The binder, a nanobody, covers a patch of strands and adjoining loops on an RNA-binding S4 domain-containing protein from Alphaproteobacteria. This surface mixes positively charged arginines with threonines and hydrophobic side chains.

Target sequence: MDRQRLDKWLWHARVVKTRTDAAALVAKGRVRINGARQTSPGHAVKAGEVLTITLDSRVRILKITGFAERRGDSAAARAIYVDLQPAPE

Starting nanobody: QVQLVESGGGLVQPGGSLRLSCAASGFIISKYYMTWVRQAPGKGPEWIAVIFTDGEVDRTDSTKGRFTISRDNAKNTLYLQMTSLKPEDTALYYCAKLGSTDELRAYRGPGTQVTVSS

A model of the two together, with the target as the first chain:
């Protein structure tokens, strides 16, 4: 698998709780791919692309590293991206 | 070397306004996503707003449009215009340069204290 719909990827990465929420987030213009806003939830994303996601409470910047065939647990979600804004600790 | 220095905080009465400044050196702010974050005592950090390289902004809904991020590229300075300030806005406010594919760490300044009290 070398690409996936943007909304499905966001849901698999656990950026949002539901696929419907993922689609809504994209349609609102809250996601940029490599710096450009993308409003089509079905737009295909590829490994190496950098997503900027402005959620209600925070900004996330995630580099896509892979694709899951199903939505797994939190560990599976973290395996498909590098978080470029990890929490300071 | 990246440096960010915030200023413009202080004591202000409810309903007042402040403009915070973030002077940047060691990089060109218009080439990075820049953000304001606040942290109240006993709470985790709360994101306020981001300005993108193309000049568009997104901001948190929690401040209900009272805070506006902007920048002056000639002065390499980021701003946060705060209006209708409330006691719950009392916090340390700091700016940050967000990371990239080649930088895994954000850089932040030490912050400027804003205290809203009558």
């Amino acid at each position: 698998m070398d690409r996936q719909r943007l909304d499905k990827w966001l849901w698999h990465a656990r950026v949002v709780k539901t696929r419907t929420d993922a689609a809504a987030l994209v349609a609102k213009g809250r996601v940029r791919i490599n710096g450009a806003r993308q409003t089509s939830p079905g737009h295909a994303v590829k490994a190496g692309e950098v997503l900027t996601i402005t959620l209600d409470s925070r900004v996330r910047i995630l580099k896509i590293t892979g694709f899951a065939e199903r939505r797994g647990d939190s560990a599976a979600a973290r395996a498909i991206y590098v978080d470029l804004q990890p929490a300071p600790e | 070397q990246v440096q960010l220095v915030e200023s413009g905080g202080g004591l202000v009465q409810p309903g007042g306004s402040l403009r915070l400044s973030c002077a940047a050196s060691g990089f060109i702010i218009s080439k990075y996503y820049m953000t304001w974050v606040r942290q109240a005592p006993g709470k985790g950090p709360e994101w306020i707003a981001v300005i993108f390289t193309d000049g568009e902004v997104d901001r948190t809904d929690s401040t209900k449009g009272r805070f506006t991020i902007s920048r002056d590229n000639a002065k390499n300075t980021l701003y946060l215009q705060m209006t209708s300030l409330k006691p719950e806005d009392t916090a340390l406010y700091y700016c940050a340069k967000l990371g990239s594919t080649d930088e895994l760490r954000a850089y932040r300044g030490p912050g400027t204290q804003v205290t809203v009290s009558s």

All structures and binding outcomes here are computed, and none is measured. Residues are numbered sequentially along each chain, not by an antibody scheme. Each mutant is made from the best design so far and compared with it, and every replacement is in the binder.

Problem: Tighter or looser binding after Tyr33Ala?

Solution: Far looser, by prediction. Tyr33 in CDR1 rests against target Thr52, and with alanine the binder cannot be placed reliably. A methyl group probably leaves the ring's space unfilled.

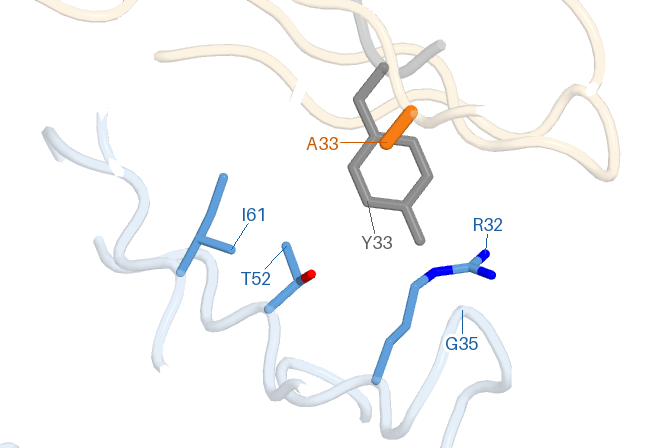
Tyr33Ala near target Thr52 and Ile61, with the old side chain gray, the new one orange and target residues blue. These views use one predicted model apiece and draw its polar contacts as dashes; the discussion ignores those that don't recur across predictions.

Problem: Evaluate Asp58Ala: better binder, worse binder, or equivalent?

Solution: A far worse predicted binder. Asp58 in CDR2 forms a salt bridge with target Arg37, and both touches and hydrogen-bonds to target Thr54. Alanine's side chain can make neither polar bond, and no dependable complex emerges.

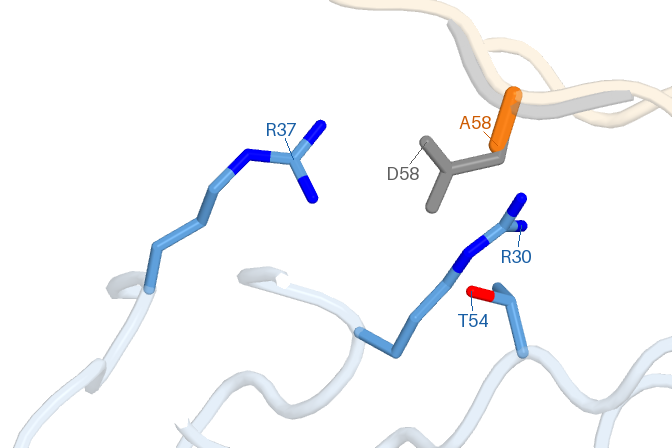
Asp58Ala laid onto the earlier pose, beside target Arg37 and Thr54.

Problem: Is this binder improved by Ser100Glu?

Solution: It appears not; predicted binding hardly changes. Ser100 in CDR3 only grazes target Leu84, and glutamate merely brushes that residue and target Ile61. These hydrophobic neighbours seem to offer an acid little, and serine stays.

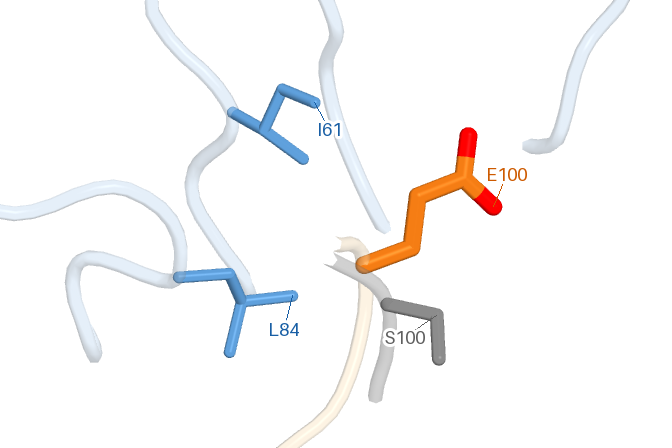
Ser100Glu beside target Ile61 and Leu84.

Problem: Tighter or looser binding after Phe52Tyr?

Solution: Much looser, as modelled. Phe52 in CDR2 lies against target Arg32, a natural partner for an aromatic ring. Tyrosine adds just a hydroxyl, yet the binder's position becomes uncertain, suggesting little tolerance for extra bulk or polarity.

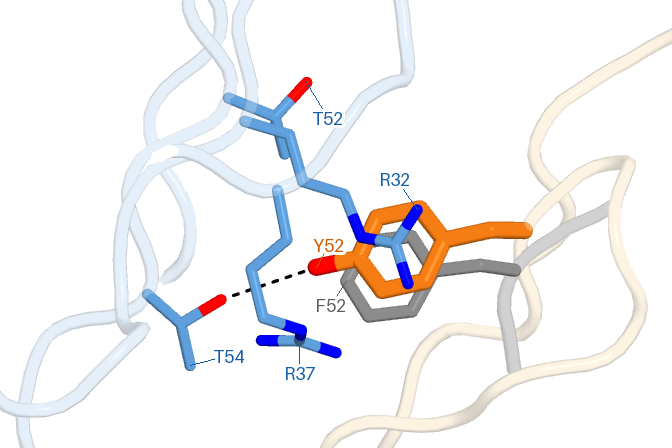
Phe52Tyr among target Arg32, Arg37, Thr52 and Thr54.

Problem: Evaluate Ser100Tyr: better, worse, or equivalent?

Solution: A better predicted binder. Where serine skims target Leu84, tyrosine packs against target Val50. Its large ring plausibly covers hydrophobic strand surface that serine cannot reach and glutamate suits poorly. Tyr100 is carried forward.

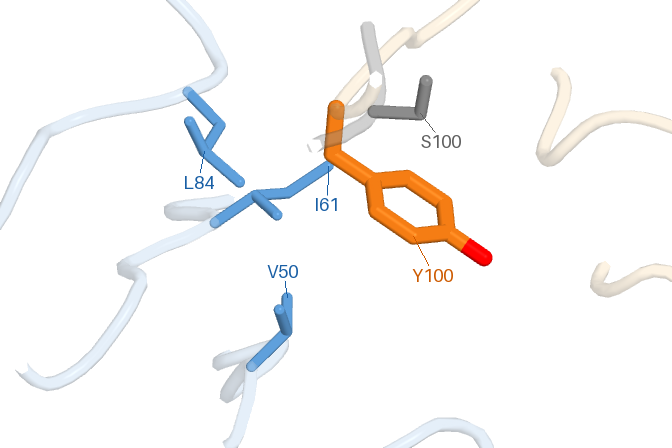
Ser100Tyr with target Val50, Ile61 and Leu84.

Problem: With Tyr100 in place, is the binder improved by Phe52Tyr?

Solution: It appears not; computed binding worsens sharply. The new ring still meets target Arg32, but the binder's framework Trp47 loses its contact with target Asp56. Accommodating the hydroxyl may shift how the nanobody sits.

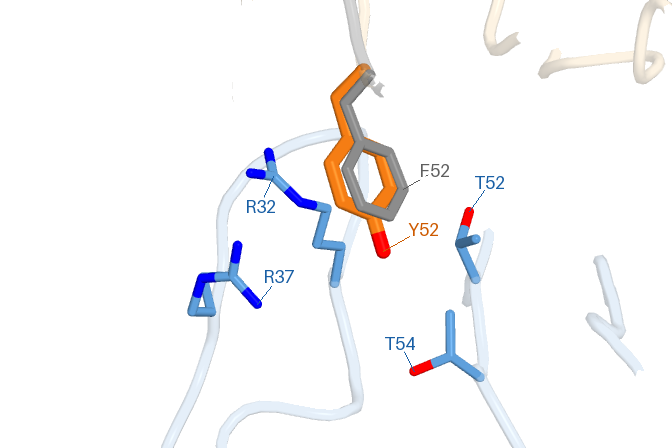
Phe52Tyr beside target Arg32 and Thr52.

Problem: Tighter or looser binding after Phe52Asp?

Solution: Far looser in the prediction, with no trustworthy bound arrangement. Aspartate could in principle pair with target Arg32, but charge apparently cannot substitute for the broad face that phenylalanine lays against it.

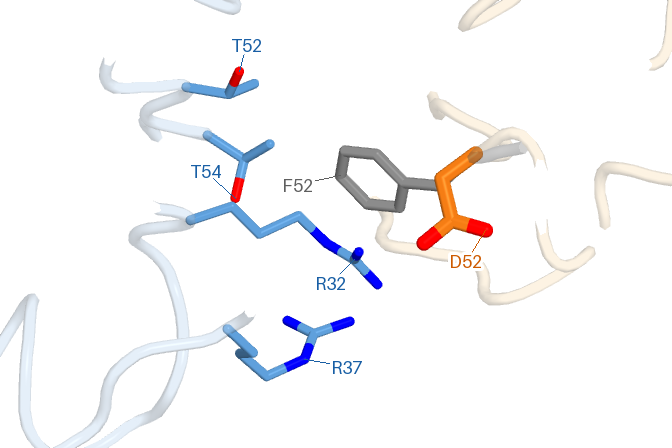
Phe52Asp laid onto the earlier pose, near target Arg32 and Arg37.

Problem: Evaluate Tyr33Leu with Asp54Ser: better, worse, or equivalent?

Solution: Far worse, by computation, and the docking is unresolved. The pair removes the CDR1 ring on target Thr52 and a CDR2 salt bridge to target Arg32. Either loss could matter, and this mutant cannot separate them.

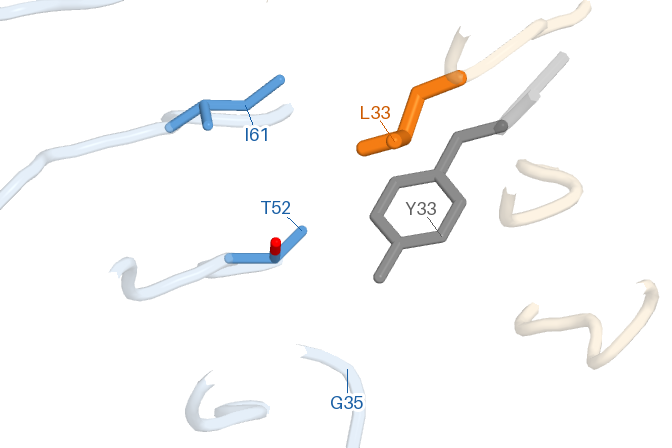
Tyr33Leu near target Gly35, Thr52 and Ile61.

Problem: Is this binder improved by Asp102Pro with Leu104Asp?

Solution: It appears so; predicted binding strengthens. Within CDR3, the contact with target Leu84 passes from Leu104 to Pro102, while aspartate has no lasting target partner at either position. Proline offers a nonpolar ring and may stiffen the loop, though neither replacement can be credited alone. Both are kept.

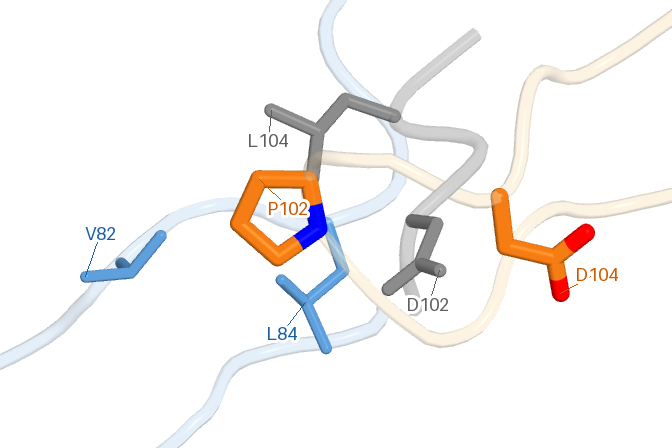
Asp102Pro and Leu104Asp near target Val82 and Leu84, with the old binder laid onto the new pose.

Problem: With this revised CDR3, tighter or looser binding after Asp58Ala?

Solution: Far looser, as predicted before. Alanine gives up the salt bridge to target Arg37 and the hydrogen bond to target Thr54, which it now scarcely reaches. The backbone of binder Arg59 also loses its hydrogen bond to target Arg30, so Asp58 may anchor this whole stretch.

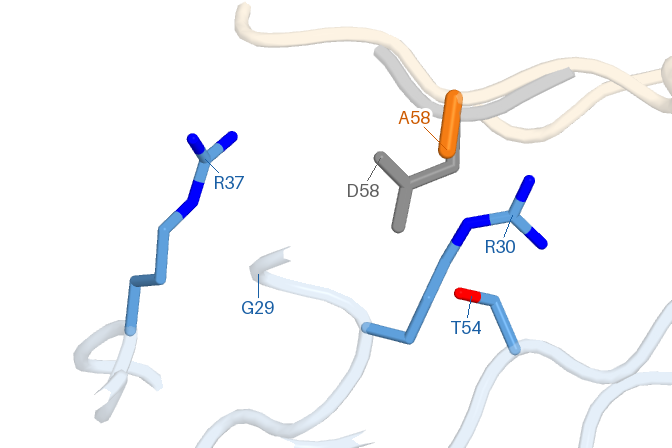
Asp58Ala with target Arg30, Arg37 and Thr54.

Problem: Evaluate Glu56Met: better, worse, or equivalent?

Solution: A much worse binder is expected. Glu56 in CDR2 forms salt bridges with target Arg32 and Arg37, whereas methionine makes only glancing contact with them. The side chains are of similar length, which points to the missing charge.

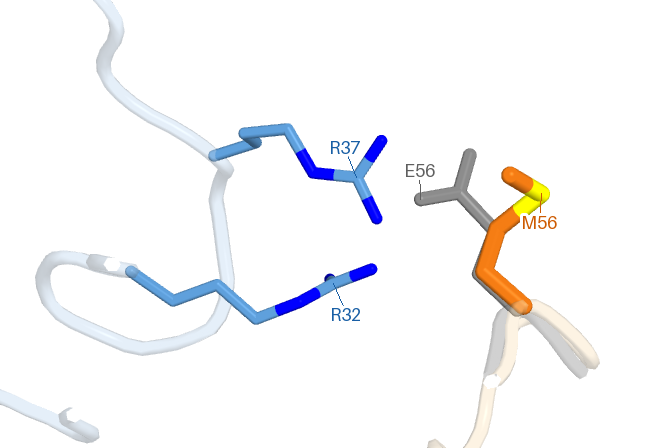
Glu56Met beside target Arg32 and Arg37.

Problem: Is this binder improved by Phe52Gln?

Solution: It appears not; modelled binding falls steeply, and no clear placement is found. Flexible, polar glutamine presumably cannot reproduce the ring's fit against target Arg32. Like tyrosine and aspartate, it brings polarity to a spot that seems to prefer none.

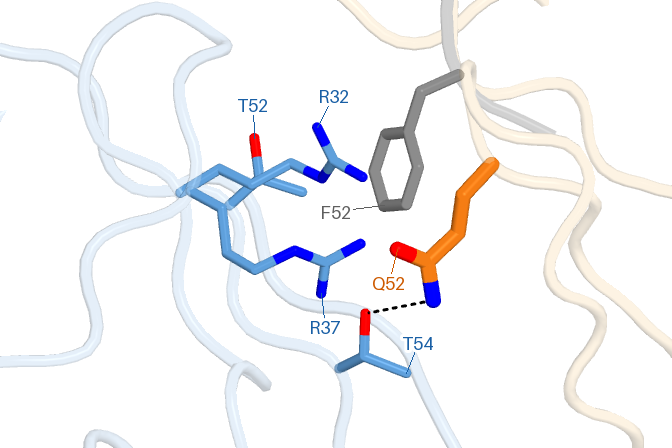
Phe52Gln near target Arg32 and Thr52.

Problem: Tighter or looser binding after Phe52Tyr with Asp58Ala?

Solution: Far looser, by prediction, with the binding geometry in doubt. The pair alters the ring on target Arg32 and removes the acid that engages target Arg37 and Thr54. Each is costly alone, and neither rescues the other.

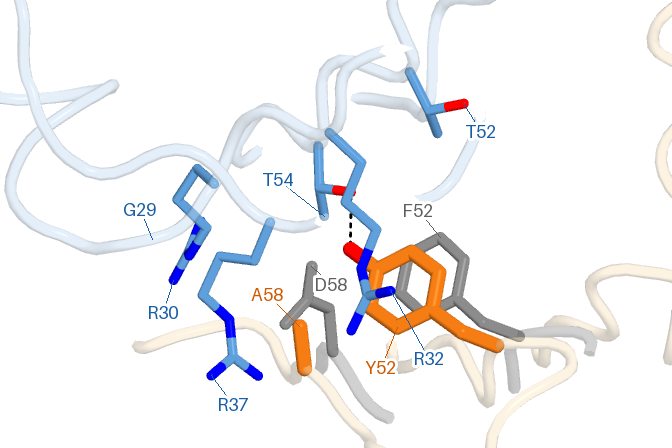
Phe52Tyr and Asp58Ala with target Arg32, Arg37 and Thr54.

Problem: Evaluate Tyr33Ala on the best design so far: better, worse, or equivalent?

Solution: Again a far worse predicted binder, without a convincing fit to the target. The changes in CDR3 evidently do not make up for losing the ring over target Thr52.

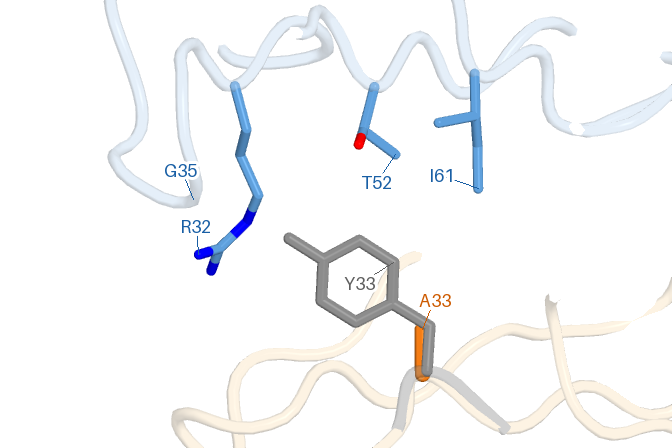
Tyr33Ala laid onto the earlier pose, near target Thr52 and Ile61.

Problem: Is this binder improved by Glu56Asp?

Solution: It appears not; computed binding stays about level. The shorter acid keeps the salt bridges to target Arg32 and Arg37, and the backbone of binder Val57 gains a hydrogen bond to the latter. Set beside methionine, this suggests that charge matters more than length. Glu56 stays.

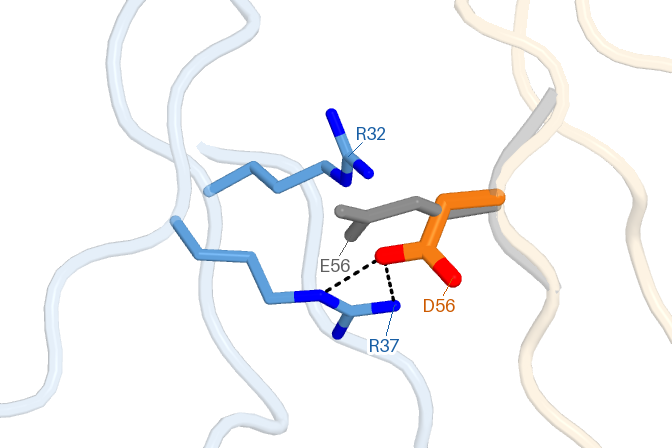
Glu56Asp beside target Arg32 and Arg37.

Problem: Tighter or looser binding after Tyr100Phe with Thr101Phe?

Solution: Looser, as modelled. In the best design so far, Tyr100 leans on target Ile61, whereas Phe100 meets target Asn34 and Val50. CDR3 position 101 only brushes target Leu84, before and after. These contacts do not clearly explain the decline or show which replacement causes it, and neither is kept.

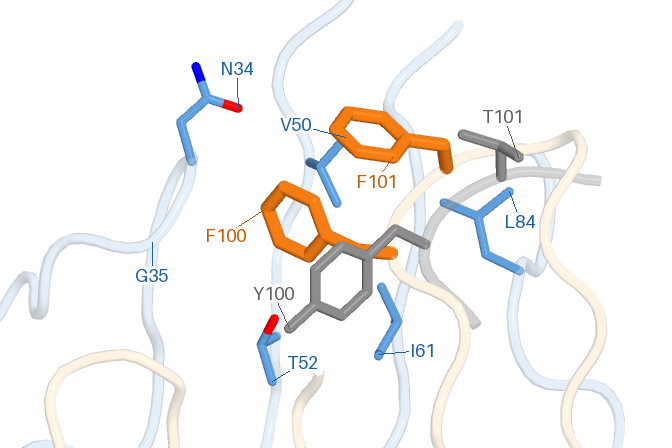
Tyr100Phe and Thr101Phe with target Asn34, Val50, Ile61 and Leu84.

Problem: Evaluate Gly99Arg: better, worse, or equivalent?

Solution: A better predicted binder. This CDR3 position keeps its backbone hydrogen bond to target Gln85 and now also packs against target Leu84. Binder Tyr100 gains a hydrogen bond to the backbone of target Gly35, while binder Leu98 parts from target Val59. Arg99 forms no salt bridge, so the benefit may come from its long side chain and a resettled loop. It is kept.

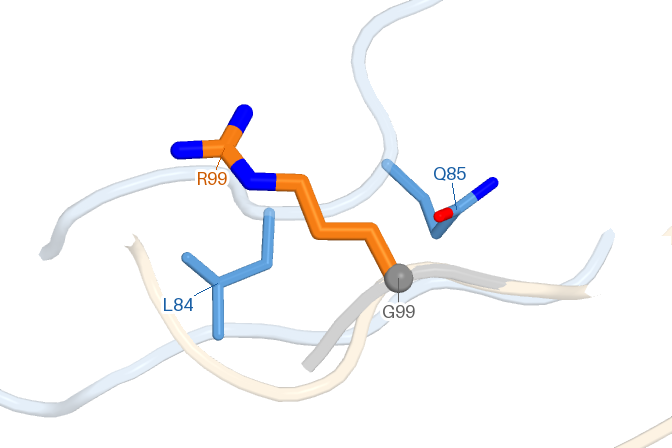
Gly99Arg beside target Leu84 and Gln85.

The best design overall carries Gly99Arg, Ser100Tyr, Asp102Pro and Leu104Asp. It is predicted to bind far better than the start, with a confidently modelled interface.

Final sequence: QVQLVESGGGLVQPGGSLRLSCAASGFIISKYYMTWVRQAPGKGPEWIAVIFTDGEVDRTDSTKGRFTISRDNAKNTLYLQMTSLKPEDTALYYCAKLRYTPEDRAYRGPGTQVTVSS

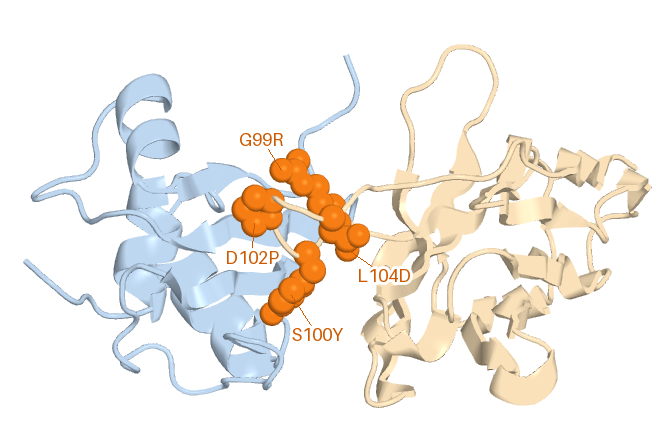
The whole final complex, target pale blue and binder pale orange, with side chains that differ from the start as orange spheres.

Against this target, the predictions favor a binder whose CDR2 meets the arginines with acids. Binder Asp58 pairs with target Arg37 and bonds to target Thr54, while glutamate or aspartate at binder position 56 spans target Arg32 and Arg37. Binder Asp54 also pairs with target Arg32, though its separate worth is untested. Beside these acids, the favored residues are aromatic: binder Phe52 against target Arg32, and binder Tyr33 over target Thr52. Framework Trp47, never varied, lies along target residues 54 to 59.

In CDR3, the predictions favor covering hydrophobic surface, with Tyr100 on target Val50 and Ile61, and Arg99 and Pro102 on target Leu84, the proline tested only alongside Asp104. They argue against removing the charge at binder position 56 or 58, shrinking Tyr33, or exchanging Phe52 for a more polar residue, even tyrosine.